Mutating a minibinder against 7,8-dihydroneopterin aldolase

The target, 7,8-dihydroneopterin aldolase from Nocardioides: MTDELTVTGIECFGHHGVFDFERREGQVFVIDLTLGIDTRPAAASDDLADTEHYGLLVDRVKEAVETDPVDLIETLAQRIADVALTGERVEWARVTVHKPDAPIEATFKDVTLSITRHKRTQT

The starting design, a 72-residue minibinder: SRRAYLLRRIEAEVRKLGPKGRSLALYYEQLAANPDPSPEYIAQLRMVFRRRRKIAGPEFHPAIDLFLELVA

The two are predicted to dock like this:
């Protein structure tokens, strides 16, 4: 069982999608990120060196969404998870990608994909 | 111009929303930077803003209505 650190509502502007106008013009994507970490070392020491620098991870997630367009939100979600798992203290990550402005001719509030990925525990 | 006027009005209304208006601010920035968006993009934005108009709370309507005028 790990502790969870969550950052919700990371708003990014990206060009992911299969349509030419999505690639050229872009749209808003929103990311929710949950990191599985152990907070006990930082709580004992009160030292920034003992915690995950989630601000830097959020910056890197934002960059990952805002560059290098892909066709599918599945691919985007996996890329974001890979970025999150580079965090030294991160044991697993849950990533939710929101594509609320998806080019679908219907009334809906959101389109979301959530995935969970774990660091490998074997060497 | 009409476009410049509407963009100035959009910026003001989006600013009033503060953090709640951040996604609308991103669309404002994109539209301000692109003076000649493709017809396909304009059609997509009409769909986007019409949908957002239906689901957003009334505090968003002044900004969204200006976006709809801009992409009409």
């Amino acid at each position: 069982m790990t502790d969870e650190l969550t950052v919700t509502g990371i708003e990014c502007f990206g060009h992911h999608g299969v349509f030419d106008f999505e690639r050229r013009e872009g749209q808003v994507f929103v990311i929710d990120l949950t990191l599985g970490i152990d907070t006990r070392p930082a709580a004992a020491s009160d030292d920034l060196a003992d915690t995950e620098h989630y601000g830097l991870l959020v910056d890197r997630v934002k960059e990952a969404v805002e560059t290098d367009p892909v066709d599918l939100i599945e691919t985007l979600a996996q890329r974001i998870a890979d970025v999150a798992l580079t965090g030294e203290r991160v044991e697993w990550a849950r990533v939710t990608v929101h594509k609320p402005d998806a080019p679908i001719e219907a009334t809906f509030k959101d389109v979301t994909l959530s995935i969970t990925r774990h660091k490998r525990t074997q060497t | 111009s009409r476009r410049a006027y509407l963009l100035r009005r959009i910026e003001a209304e989006v600013r009033k929303l503060g953090p709640k208006g951040r996604s609308l601010a991103l669309y404002y920035e994109q539209l301000a930077a692109n003076p000649d968006p493709s017809p396909e993009y304009i059609a997509q934005l009409r769909m986007v803003f019409r949908r957002r108009r239906k689901i957003a709370g009334p505090e968003f309507h002044p900004a969204i209505d200006l976006f709809l005028e801009l992409v009409a």

The site on the target comprised strand residues (E11 to F13, Q27 and V28), a helical patch (F21, R24 and E25) followed by G26, and a loop from P100 to K109. The binder's second helix lay against the strands, its third helix ran from the helical patch along the target loop, and the linker between them passed target E25.

All structures and binding effects described here were predicted by computation, and none was measured. Each candidate was made from the best design so far, the incumbent, and compared with it.

1. The R51V mutant was predicted to bind less avidly than the incumbent. Binder R51, in the third helix, had hydrogen-bonded to the backbone of target A102, I104 and A106 and rested against F108. Valine's short, nonpolar side chain cannot make such bonds, which probably explained the loss, although the mutant could not be placed reliably.

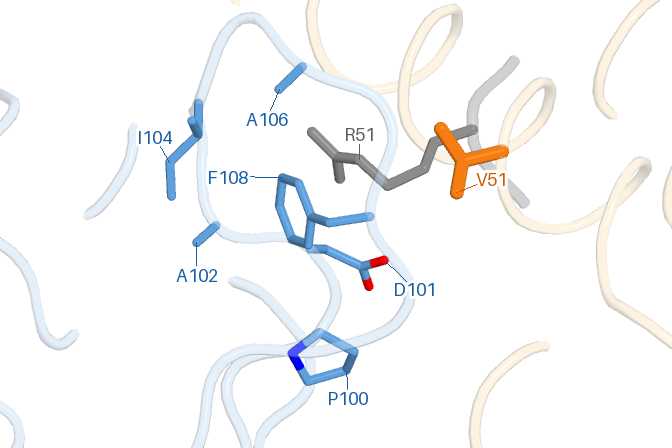
R51V beside target A102, I104, A106 and F108, with the old side chain gray, the new one orange and target residues blue. The close-ups each come from a single predicted structure, whose polar contacts are dashed; the discussion ignores those that don't recur across predictions.

2. When R51K was introduced, the predicted verdict for binding was essentially no change. Lysine traded arginine's contacts for a hydrogen bond to the backbone of target P100 and a salt bridge with D101. Taken with the valine result, this suggested that the loop suited a long, positive hydrogen-bond donor. R51 stayed.

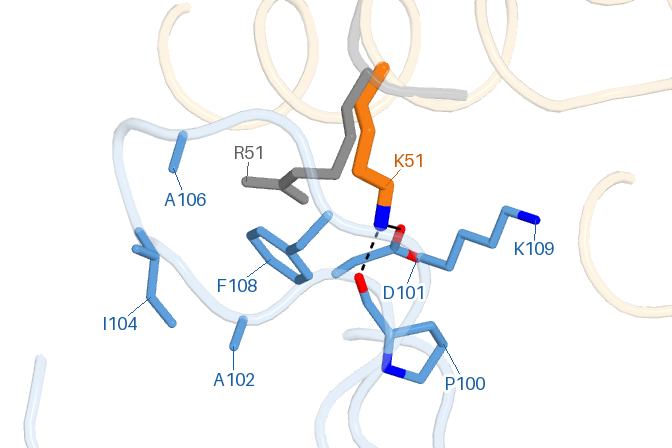
R51K with the target loop, including P100, D101 and A102.

3. For R22Y, the computed call was that binding stayed about flat. Binder R22, in the second helix, had leaned on target E11. No dependable pose emerged for tyrosine, so the contacts could not explain the tolerance, and R22 was retained.

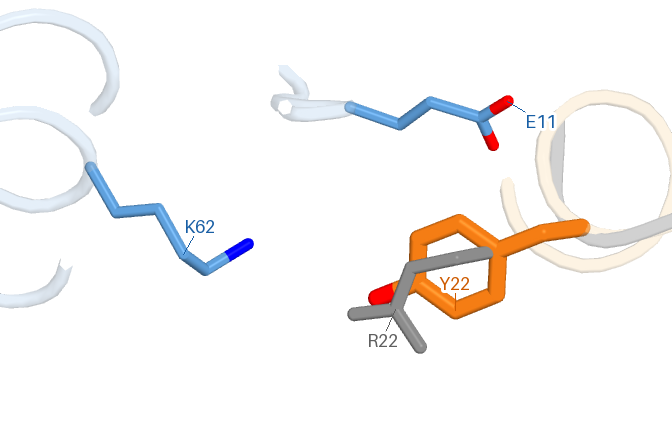
R22Y with target E11 and K62.

4. The E40F mutant was expected to bind less tightly than the incumbent. Binder E40, early in the third helix, had lain against target F21. Pairing aromatic rings can be favorable, but the mutant's geometry was too uncertain to show what happened here. It was dropped.

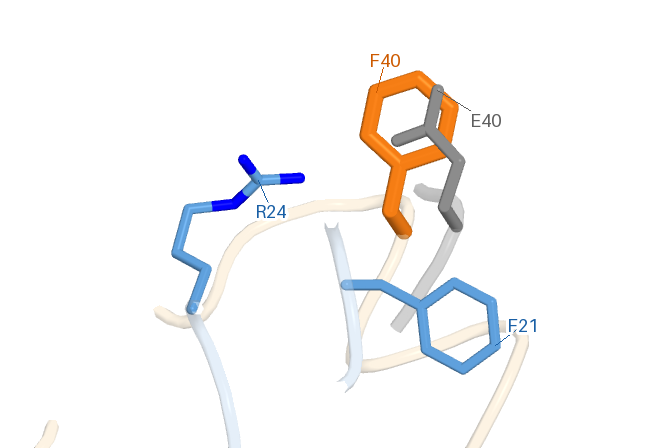
E40F with target F21 and R24.

5. With Y27H, the modelled verdict was impaired binding. Binder Y27, in the second helix, had nestled among target F13, Q27, V28 and D101, hydrogen-bonding to D101 and the V28 backbone. The smaller histidine plausibly could not span strands and loop in the same way, though its placement was unresolved. Y27 stayed.

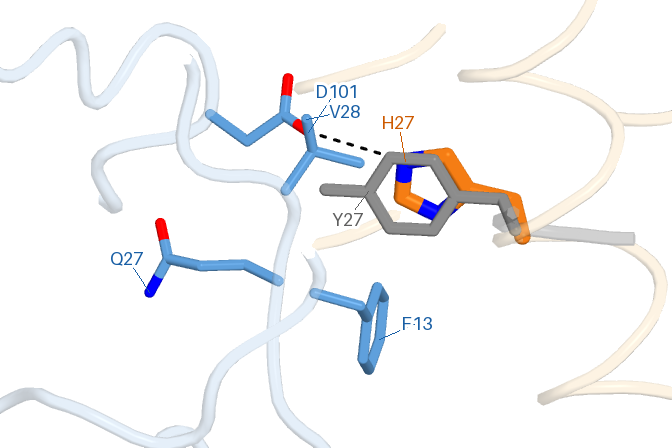
Y27H among target F13, Q27, V28 and D101.

6. The call for L26M was that predicted binding went sharply up. In the second helix, leucine had touched target E11 and V28, while methionine also reached C12 and F13. Its longer, unbranched chain apparently followed the strand surface better. Elsewhere, binder R22 gained a salt bridge with target E11, binder Q30 settled against target E25, and binder Y41 bonded to the target G26 backbone, although binder S23 lost its backbone hydrogen bond to target E11. This candidate became the incumbent.

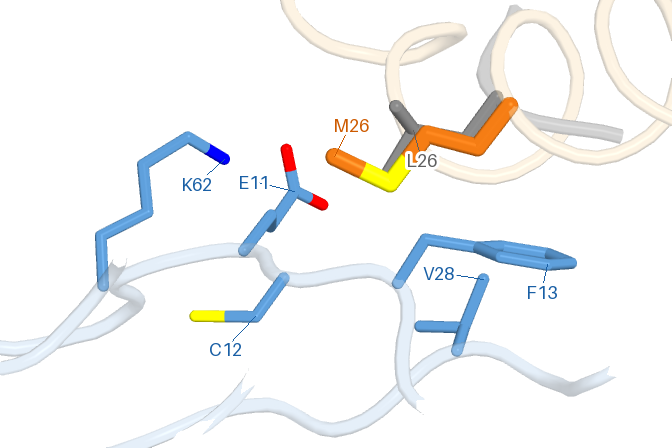
L26M with target E11, C12, F13 and V28.

7. The Y41R mutant was predicted to bind far less avidly than the incumbent. At this third-helix position, arginine preserved tyrosine's contact with target E25 and its bond to the G26 backbone, but no longer met F21. Binder N34 gained a hydrogen bond to target E25, which lost its packing with binder Q30 and its bond to the binder S38 backbone. The salt bridge from binder R22 also disappeared. The ring may therefore have both covered F21 and steadied the wider interface, and Y41 was kept.

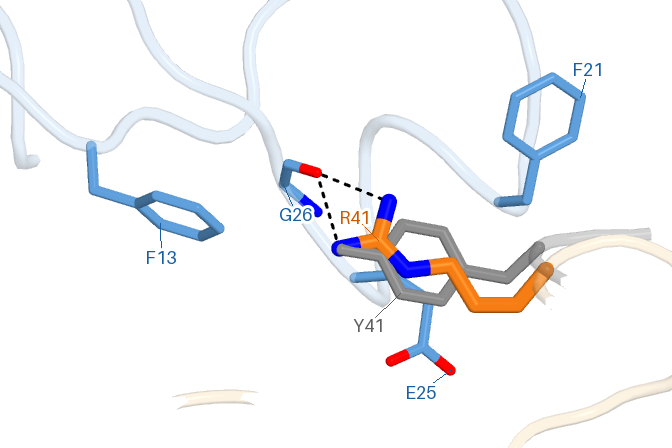
Y41R with target F13, F21, E25 and G26.

8. When N34Y was introduced, the computed verdict was no appreciable change in binding. Binder N34, in the linker, had only grazed target E25, and tyrosine found no lasting partner. There was seemingly little to lose and nothing gained, so the incumbent stood.

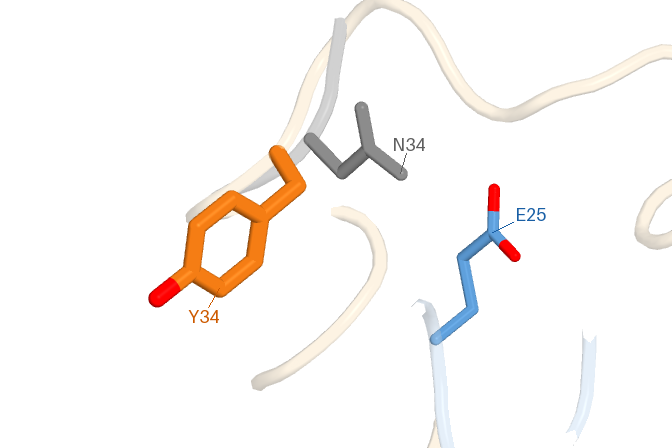
N34Y with target E25.

9. For E40L, the call was that modelled binding went steeply down. Leucine lay against target F21 just as glutamate had, so the contacts did not explain the drop. Since phenylalanine had also fared worse, glutamate's charge or polarity may have mattered here. E40 remained.

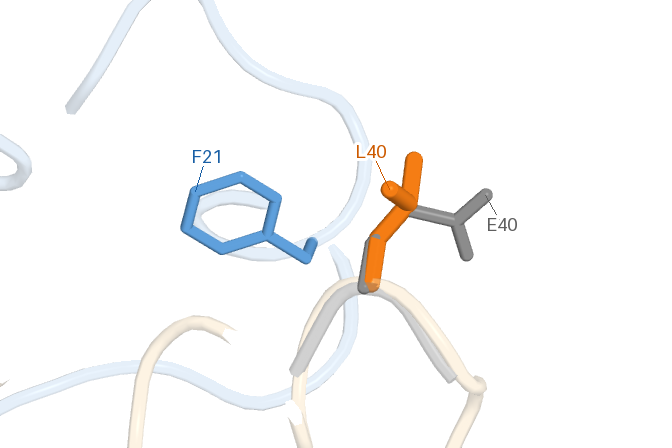
E40L beside target F21.

10. The R52N mutant was expected to bind much more weakly than the incumbent. Binder R52, in the third helix, had formed a salt bridge with target D101. Asparagine is shorter and neutral, making loss of that charge pair the likely cause, though there was no trustworthy pose to confirm it. R52 stayed.

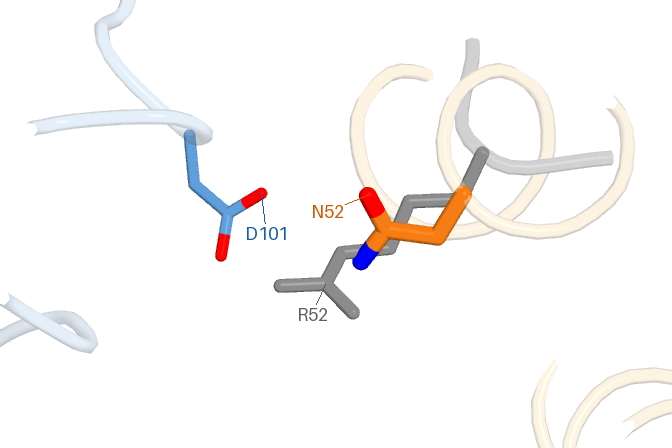
R52N with target D101.

11. With P37D, the predicted verdict for binding was impairment. This linker proline had merely brushed target E25, and aspartate made no stable target contact. Binder Q30 gained a hydrogen bond to E25, but binder S38 lost its bonds to that residue. Proline's rigidity may have positioned S38, or the added negative charge may have repelled E25. The mutation was discarded.

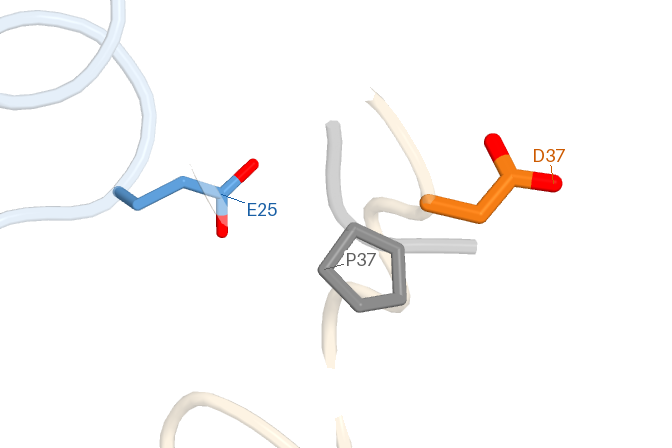
P37D with target E25.

12. The computed call for S23A was that binding went up. Both residues sat against target V28 from the second helix, so the contacts alone gave no explanation. One reading is that alanine suited a nonpolar neighbor better and, as a stronger helix former, steadied the binder. S23A joined L26M in the incumbent.

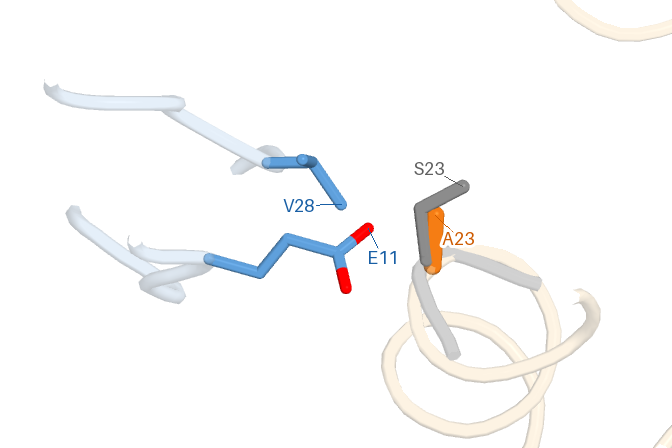
S23A with target E11 and V28.

13. The Q30A mutant was predicted to hold the target less firmly than the incumbent did. Binder Q30, in the second helix, had touched target F13 and E25 and hydrogen-bonded to the E25 backbone. Alanine retained only the F13 contact, presumably lacking the reach and the amide needed for the rest. Q30 was kept.

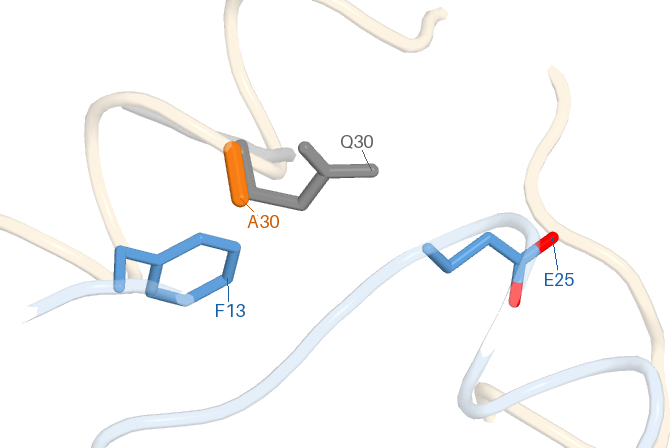
Q30A with target F13 and E25.

14. When S38Y was introduced, the modelled verdict was weaker binding. In the linker, serine had hydrogen-bonded to target E25 through both backbone and side chain. Tyrosine kept only the backbone bond and leaned on target R24. Binder Q30 exchanged packing on E25 for a hydrogen bond, while binder N34 and R51 gained bonds to target E25 and the A102 backbone, respectively. These gains apparently did not make up for serine's closely placed hydroxyl, and S38 stayed.

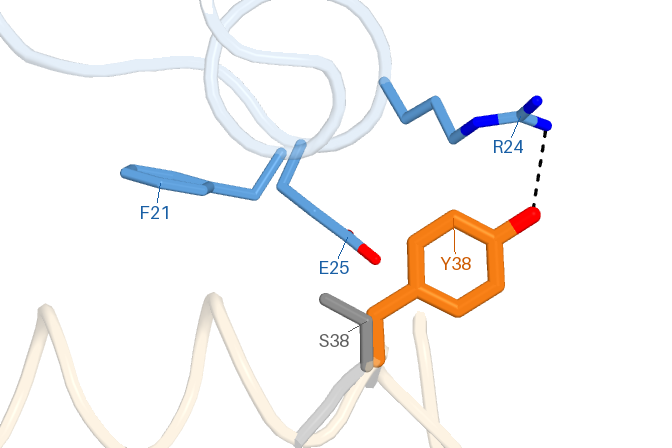
S38Y with target F21, R24 and E25.

15. For K54R, the call was that predicted binding remained roughly level. In the third helix, lysine's hydrogen bond to target T107 gave way to arginine's bond to the F108 backbone. This looked like an even trade between long, positive side chains, and K54 remained.

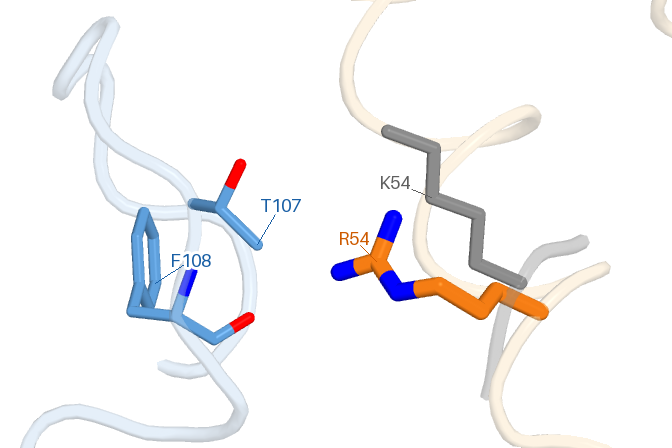
K54R with target T107 and F108.

16. The Q44F mutant was predicted to bind far more avidly than the incumbent. Binder Q44, in the third helix, had touched target F21 and P103 and hydrogen-bonded to the D101 backbone. Phenylalanine gave up that bond but fitted among target F21, Q27, D101 and P103, while binder R51 recovered its bond to the target A102 backbone. Burying a broad ring near an aromatic residue and a proline probably outweighed the lost polar interaction. The mutation was kept.

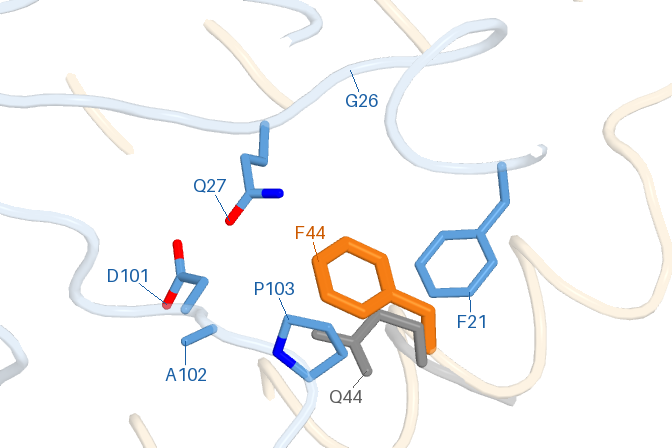
Q44F among target F21, Q27, D101 and P103.

The best design overall was S23A+L26M+Q44F, which had a confidently modelled interface and was predicted to bind far better than the start: SRRAYLLRRIEAEVRKLGPKGRALAMYYEQLAANPDPSPEYIAFLRMVFRRRRKIAGPEFHPAIDLFLELVA

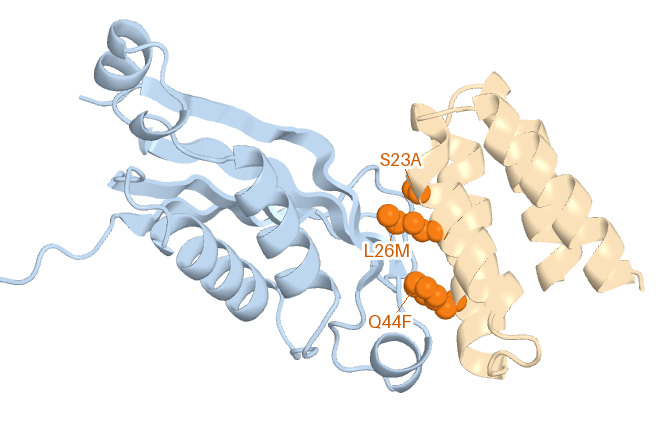
The whole final complex, with the target pale blue, the binder pale orange and side chains that differ from the start as orange spheres.

Against the target's strands, the predictions favored a small alanine at binder position 23, a flexible methionine at 26, and a tyrosine at 27 that also reached target D101. Around target F21, they favored aromatic rings at binder positions 41 and 44. Target E25 was best served by hydrogen bonds from binder Q30 and S38. The target loop called for long, positive side chains: arginine at binder position 52 to pair with target D101, and arginine or lysine at 51, with either also acceptable at 54.

The predictions argued against shortening binder residues 27, 30, 51 or 52, and against aspartate at 37, a bulky ring at 38 or arginine at 41. Hydrophobic bulk was favored only in particular places: binder positions 40 and 44 both faced target F21, yet 44 benefited from phenylalanine while 40 did best as glutamate.